The binder covers a patch of the Bordetella gamma-glutamylcyclotransferase AIG2-like domain-containing protein formed mainly by two helical stretches and the loops around them. Much of this surface is nonpolar, with charged side chains among the alanines, prolines and larger hydrophobic residues. All structures and binding effects described here are computed predictions, and none has been measured.

Target sequence: MDTYVFVYGTLRRGEINDLAAAAARAGLPAPEYAGAAQLRGRLYDFGDWPGLLPDPDGLPVTGDVYRIDPALLPMMDAIEEYDPAGGSCFVRRRLRLAVAGRELDCYYYPIDPAHIGDAIRTEATDWITHRKSRQG

Starting binder sequence: GINFVEQYDAMSKEEKLAHLEKGGLVMFAELTPESKAEGEQMLKDFANVSPEDKYDYMLKFIAFVANN

The predicted pose of the binder on its target:
């Protein structure tokens, strides 16, 4: 079975935690791009990173889907600071997404709603566009 | 966080294996009991894997867990 991840923020190409760059520095296989996807939800701005809260009544938030070696998941957990015992801001979940005309079962890292804190709810549908426009 | 990739680069071979093992065990713990039986045998066998093969063994284990 192939392993897929949906990335909507800092793990995207050209962002601070670019997944391909992270994999290469760690000596792990390069992620293979599978296509763009959208997930309905609310995109929160934490300053240096976003948090996505899935919401079927929300806006279509854009992200990218990669096929990965599953060994990358422990590294993604560490980057996202996921704590399976609870209390972490981000959590690892699964969802099904339409990607290039196919339904794929993907991992992703939504925000835990209990940990939104002072983050700014945005009307943005793309973190990269939002970050660039916000910073001028 | 933002610096984890840099922290990973600085890890010893033993620390990298421990990181991979911790992640694999987290993923395994999230499986249903019905899915765990084969994984439990893989973890039991891990104790007998030679030191130079432990990393590759954990990669196989994580691949198993990701597919169940």
């Amino acid at each position: 079975m192939d392993t897929y991840v949906f990335v909507y923020g800092t793990l995207r190409r050209g962002e601070i935690n670019d997944l391909a760059a992270a994999a290469a520095r760690a000596g792990l296989p390069a992620p293979e791009y599978a296509g763009a996807a959208q997930l309905r939800g609310r995109l929160y701005d934490f300053g240096d990173w976003p948090g996505l809260l899935p919401d079927p009544d929300g806006l279509p938030v854009t992200g990218d889907v990669y096929r990965i070696d599953p060994a990358l998941l422990p590294m993604m957990d560490a980057i996202e600071e996921y704590d399976p015992a609870g209390g972490s801001c981000f959590v690892r979940r699964r969802l099904r997404l339409a990607v290039a005309g196919r339904e794929l079962d993907c991992y992703y890292y939504p925000i835990d709603p209990a940990h939104i804190g002072d983050a700014i709810r945005t009307e943005a549908t793309d973190w990269i566009t939002h970050r660039k426009s916000r910073q001028g | 966080g933002i610096n984890f990739v840099e922290q990973y680069d600085a890890m010893s071979k033993e620390e990298k294996l421990a990181h991979l093992e911790k992640g694999g065990l987290v993923m395994f713990a999230e499986l249903t009991p019905e899915s765990k039986a084969e994984g439990e045998q893989m973890l039991k066998d891990f104790a007998n894997v030679s030191p130079e093969d432990k990393y590759d063994y954990m990669l196989k284990f994580i691949a198993f867990v990701a597919n169940n």

In the starting model, binder helix 1 lies against target A22, R25, A26, M75, A78 and I79. Helix 2 reaches target L73, P74, Y82, P84 and R92, while helix 4 rests on target P70 and M1. Each design is compared with the parent sequence, meaning the best one so far, which is initially the starting binder.

Design 1 combines F4->V in helix 1 with I62->K in helix 4, and comes out far behind in the prediction. In the parent sequence, F4 sits against target M75, A78 and I79, and I62 against target P70. The variant cannot be placed reliably on the target. Shrinking one hydrophobic side chain and putting a charge in place of another could both contribute.

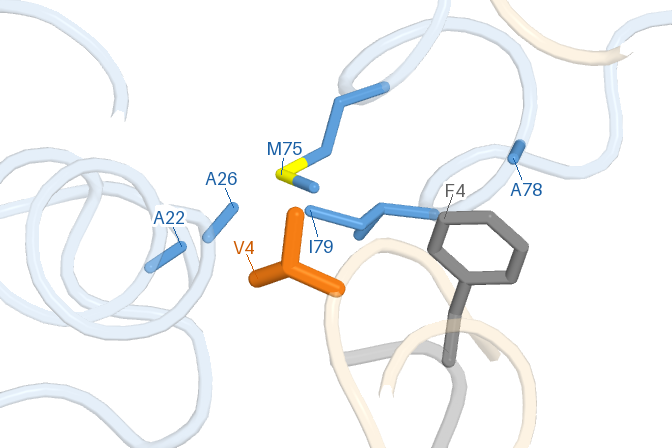
F4->V near target A22, A26, M75, A78 and I79, with the variant overlaid on the parent's pose, the old side chain gray, the new one orange and target residues blue. These views use one predicted model apiece and draw its polar contacts as dashes; only those that persist from model to model count as bonds in the text.

Design 2 carries V5->S in helix 1 and L25->P in helix 2, which together are predicted to impair binding severely. Binder V5 normally touches target A22 and R25, whereas L25 has no consistent partner. No dependable binding arrangement emerges. Serine may give up nonpolar contact, and proline may distort helix 2.

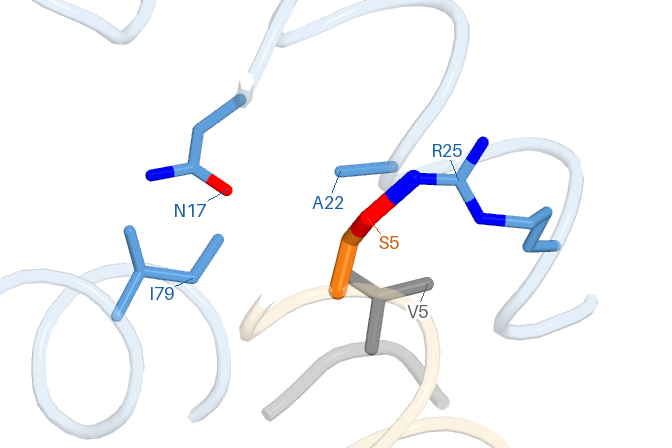
V5->S beside target N17, A22, R25 and I79.

With E6->W in helix 1, design 3 has a much weaker modelled interaction. Binder E6 only grazes target R25, and the variant's placement is uncertain, so direct contacts do not explain a loss this large.

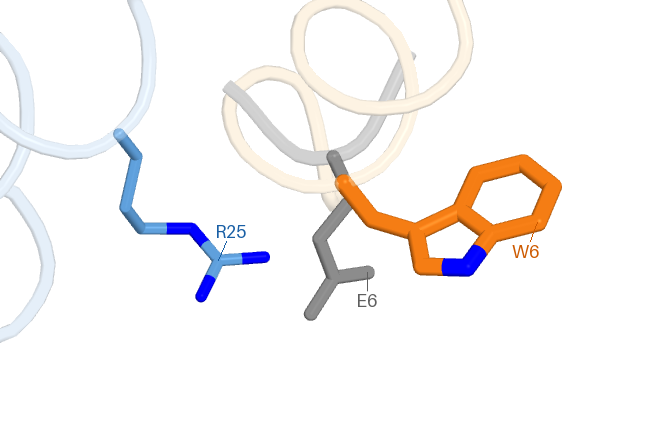
E6->W next to target R25.

Design 4 pairs D9->N in helix 1 with V26->A in helix 2, and the predicted effect is negative. In the parent sequence, D9 forms a salt bridge with target R25 and V26 leans on target P84. The new contacts are unresolved, but neutral asparagine cannot keep the charge pairing and alanine offers less surface, so either might be responsible.

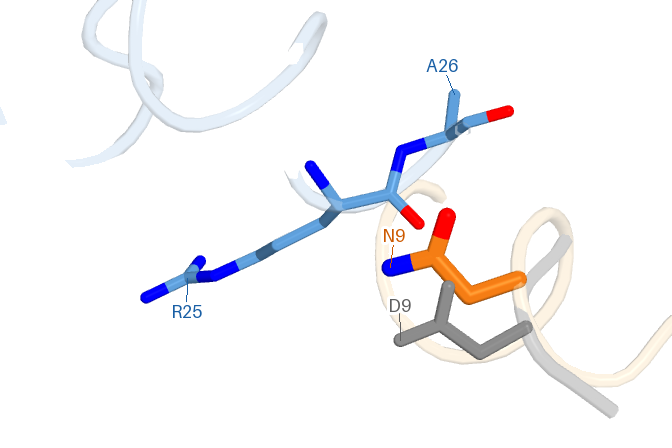
D9->N with target R25 and A26.

E6->K, the helix 1 mutation in design 5, is expected to reduce affinity. The glutamate's contact with target R25 is marginal, and the lysine variant has no trustworthy pose. Since tryptophan also fares poorly here, a negative charge near that arginine may help even without a salt bridge.

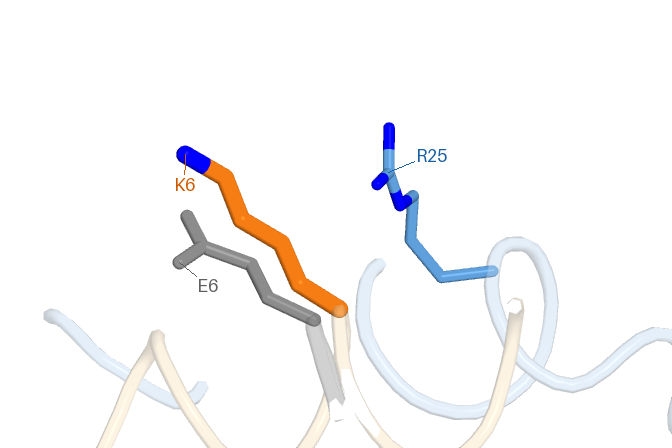
E6->K next to target R25.

Design 6 introduces V26->P into helix 2 and falls far behind in the prediction. The valine's contact with target P84 has no reliable counterpart in the variant. Proline lacks the backbone NH used in helical hydrogen bonds, so a disturbed helix is a plausible cause.

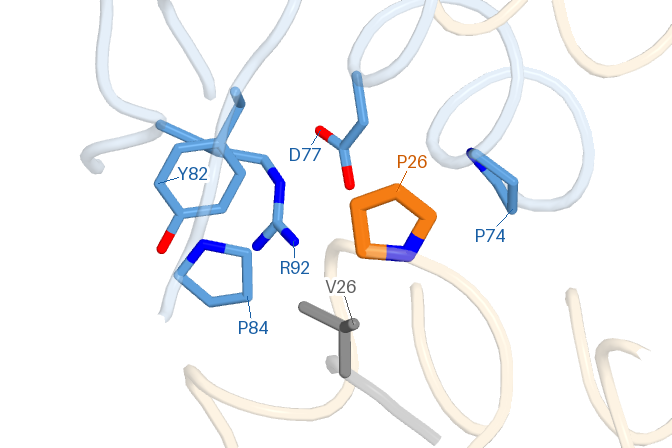
V26->P, overlaid on the parent's pose, among target P74, D77, Y82, P84 and R92.

For E30->Y in helix 2, design 7, the predicted effect is strongly negative. Binder E30 makes a hydrogen bond to target Y82 and a salt bridge to target R92. Where the tyrosine would sit is unclear, but a bulky neutral ring is probably a poor substitute for a carboxylate at this polar spot.

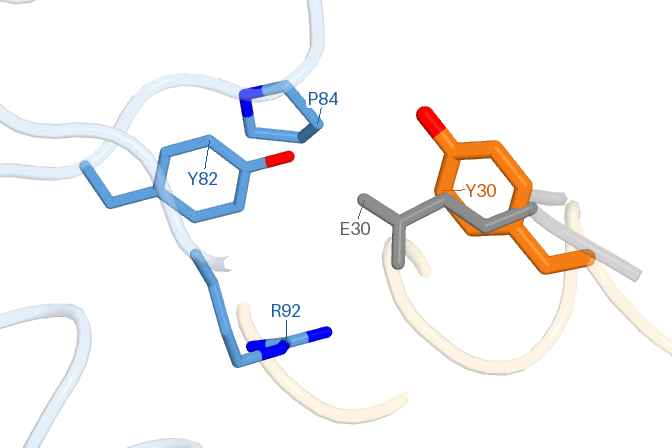
E30->Y with target Y82, P84 and R92.

Design 8 makes the change A63->V in helix 4, and the modelled interaction gets weaker. The alanine just brushes target P70, and the variant settles into no convincing position. Valine's branched side chain may crowd the site or suit the helix less well, though the contacts do not establish either.

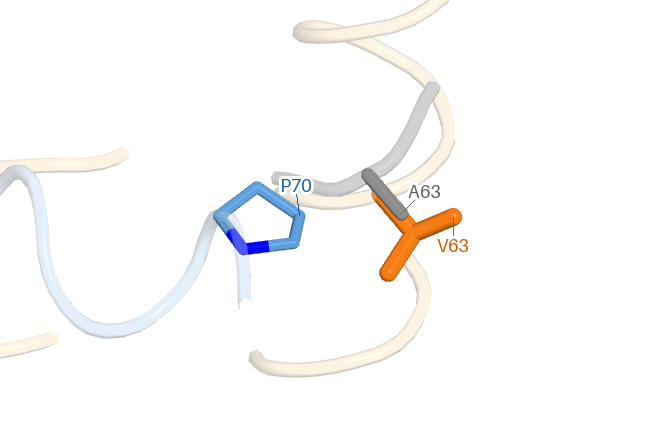
A63->V beside target P70.

Design 9 joins G1->D at the binder's N-terminus to V26->A in helix 2, and is predicted to impair binding. Binder G1 lightly touches target N17, I79 and E81, while V26 meets target P84. The variant's contacts cannot be read with confidence. Aspartate might be repelled by E81, but its effect cannot be separated from that of the alanine.

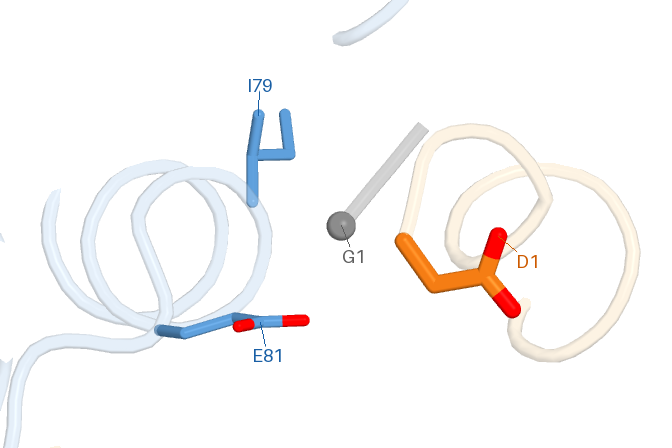
G1->D near target I79 and E81.

Design 10 has V5->L in helix 1 and M27->L in helix 2, and comes out far ahead in the prediction. Both positions keep their partners: target A22 and R25 for residue 5, and target L73 for residue 27. The gain may therefore lie in the quality of the fit. Leucine reaches farther than valine and favors helices more, and it is less flexible than methionine. Neither mutation is tested alone, and both enter the parent sequence.

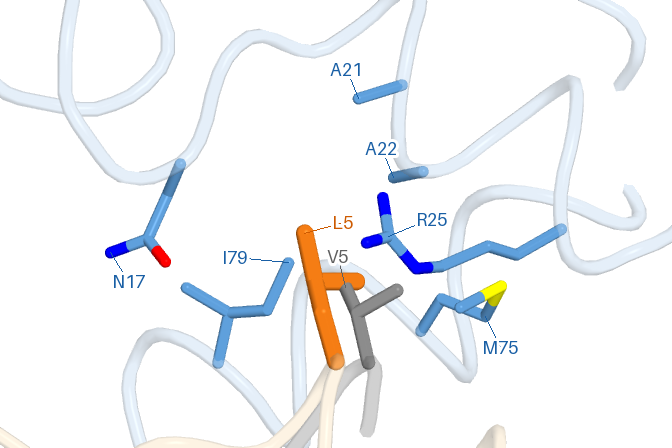
V5->L among target N17, A21, A22, R25, M75 and I79.

In design 11, G1->S at the N-terminus and H19->V in helix 2 are expected to enhance affinity. Where the glycine only skims target E81, S1 makes a backbone hydrogen bond with target N17 and a backbone-to-backbone one with target I79. Binder position 19 trades firm contact with target P74 for glancing contact with P74, M75 and A78. Elsewhere, binder I2, L5 and L20 pick up target W49, A21 and P74, respectively. A better anchored terminus and a resettled helix 2 could each contribute, and both mutations are carried forward.

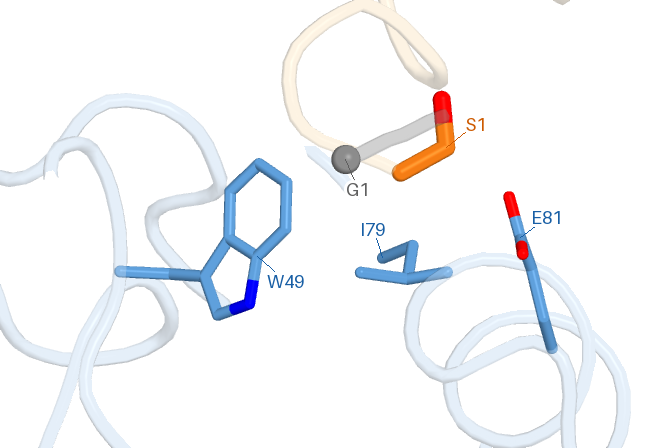
G1->S with target W49, I79 and E81.

Design 12 places L27->F in helix 2, with a negative predicted effect. The phenylalanine keeps the contact with target L73 and adds target R92, but binder E30 loses its salt bridge to that arginine. Binder L20 and I62 also come away from target P74 and P70. The ring seems too bulky to fit without displacing its neighbors.

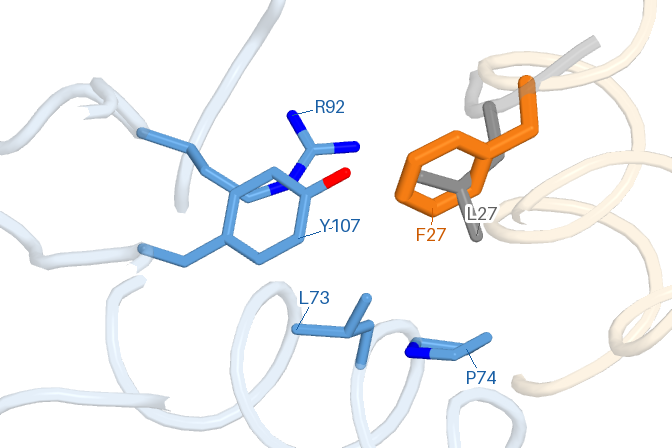
L27->F among target L73, P74, R92 and Y107.

The modelled interaction gets much weaker with L5->T, the helix 1 mutation of design 13. Leucine spans target N17, A21, A22 and R25, whereas threonine retains only R25. This isolated change suggests that position 5 needs nonpolar reach, consistent with the earlier designs containing serine or valine there.

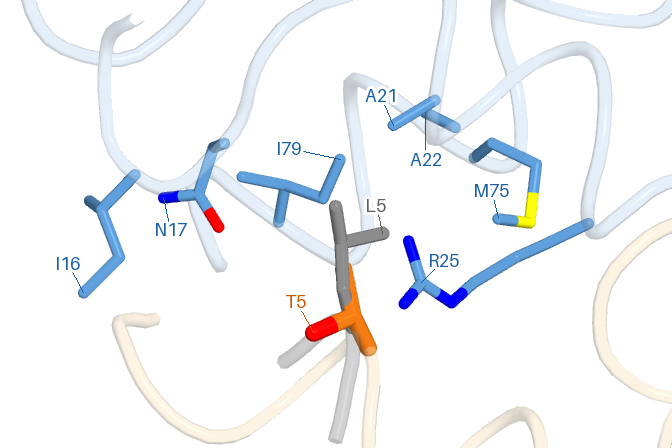
L5->T with target N17, A21, A22, R25 and their neighbors.

Design 14 combines D9->K in helix 1 with A66->G in helix 4, and is expected to reduce affinity sharply. The lysine still lies against target R25, but the salt bridge gives way to a pairing of like charges. The glycine loses alanine's contact with target P70 and only brushes target T3 and Y107. Charge repulsion and a looser helix are both plausible costs, and a new hydrogen bond from binder N67 to target T3 does not make up the difference.

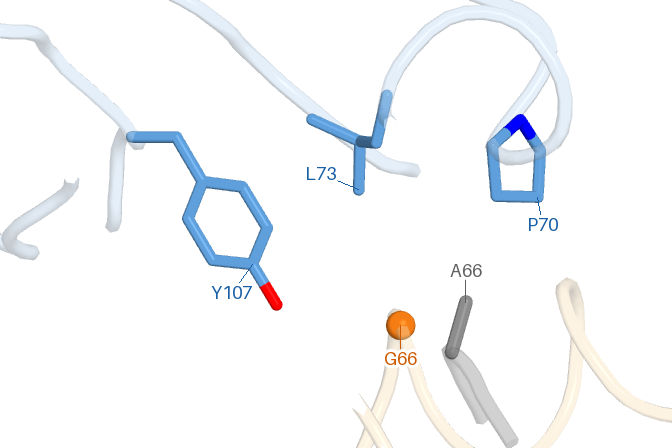
A66->G near target P70, L73 and Y107.

Design 15, with S1->W at the N-terminus and A63->V in helix 4, lands far behind in the prediction. Tryptophan lies against target W49, I79, E81 and F90, but the backbone hydrogen bonds to N17 and I79 disappear. Binder position 63 stays peripheral, now grazing target D69 as well as P70, and binder I62 loses P70. Added nonpolar contact apparently fails to repay these losses, although A63->V, unfavorable alone in an earlier parent sequence, may share the blame.

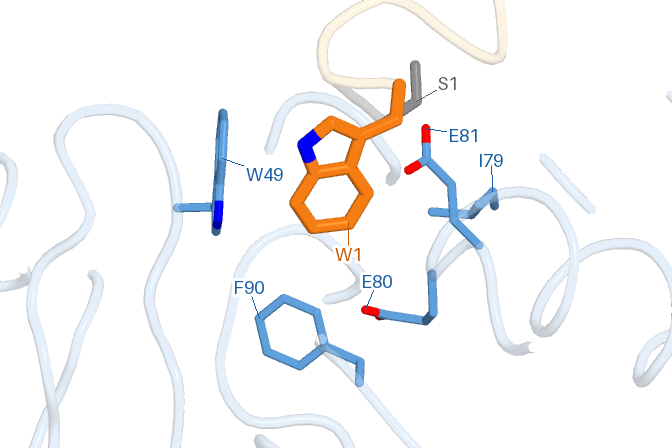
S1->W among target W49, I79, E80, E81 and F90.

L5->M in helix 1 and E30->Q in helix 2 make up design 16, which is predicted to impair binding. Methionine keeps target N17, A22 and R25 but misses A21. Glutamine hydrogen-bonds to target Y82 and R92 in place of the salt bridge to R92. Either the altered shape or the missing charge could account for the result.

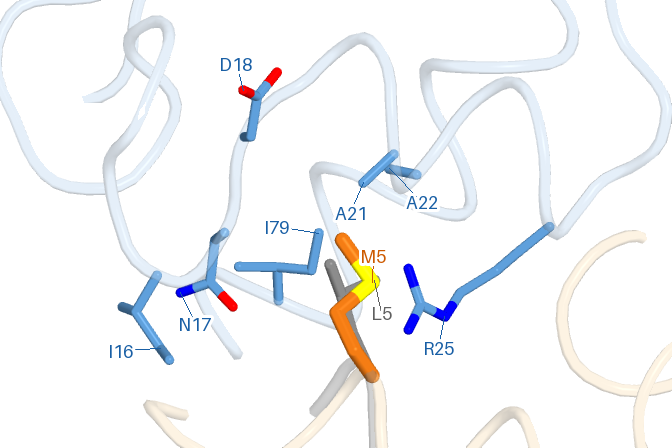
L5->M with target N17, A21, A22, R25 and nearby residues.

Design 17 brings together Y8->L in helix 1 and Y55->E in helix 4, and the modelled interaction weakens. Binder position 8 keeps target R25 but exchanges M75 for A22, and position 55 loses its hydrogen bond to the backbone of target A26. Binder K16 gains a hydrogen bond to the backbone of target R25, and binder V19 and L20 reach target M75. However, binder I2, F4 and I62 lose target W49, M75 and A71, respectively. One or both tyrosines may help hold the binder in register.

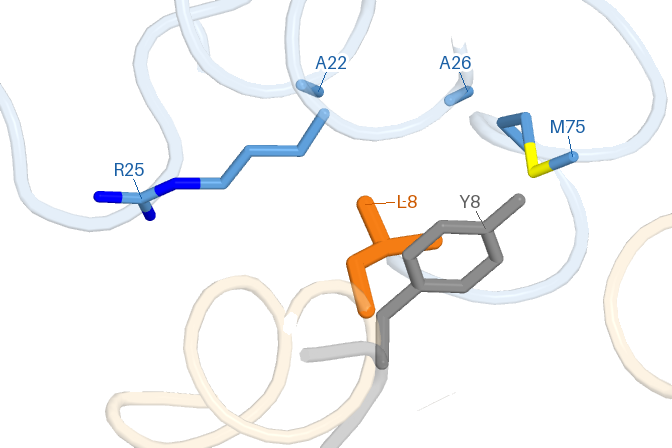
Y8->L beside target A22, R25, A26 and M75.

Design 18 introduces V26->S in helix 2 and is predicted to improve binding. Serine preserves the contact with target P84 and adds a hydrogen bond to target R92, while binder L27 gains contacts with target R92 and Y107. A small hydroxyl side chain appears to suit this partly polar site, offering a bond that valine, alanine and proline side chains cannot make. The mutation is kept.

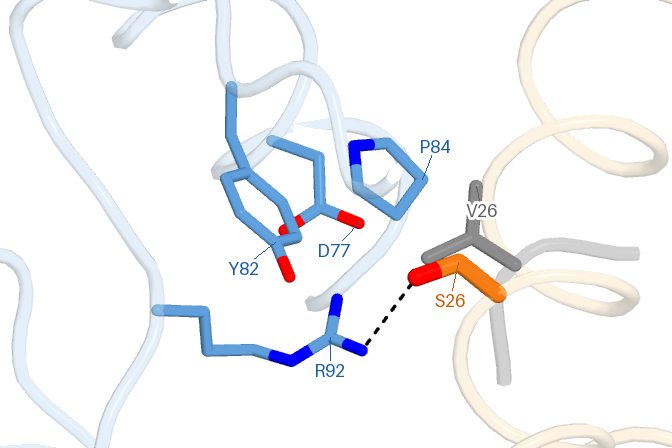
V26->S with target D77, Y82, P84 and R92.

Design 18 is the best overall. It carries G1->S, V5->L, H19->V, V26->S and M27->L, has a confidently modelled interface, and comes out far ahead of the starting binder in the prediction.

Final binder sequence: SINFLEQYDAMSKEEKLAVLEKGGLSLFAELTPESKAEGEQMLKDFANVSPEDKYDYMLKFIAFVANN

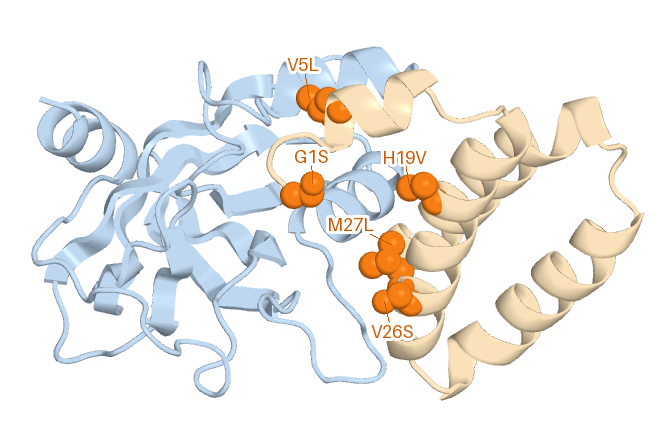
The whole final complex, with the target pale blue, the binder pale orange and side chains that differ from the start shown as orange spheres.

Against this target, the predictions favor a closely fitted hydrophobic face. Binder F4 and Y8 cover the area around target M75, leucine at position 5 spans target N17, A21, A22 and R25, and leucine at position 27 sits on target L73. Binder V19 and L20 meet target M75 and P74, and binder I62 and A66 cover target P70. The two leucines have support from single mutations, while the case for the others rests on paired mutations or contacts alone.

Around that face, the predictions favor polar partners for the target's arginines: an acidic residue at binder position 9 for R25, with E6 retained nearby, and glutamate at 30 plus serine at 26 for R92. Serine at binder position 1 and tyrosine at 55 supply hydrogen bonds involving the backbone, though neither is tested in isolation. The predictions disfavor removing those acidic residues, putting a short polar side chain at position 5, placing proline in helix 2, and adding bulk at positions 27 and 63, and possibly at position 1.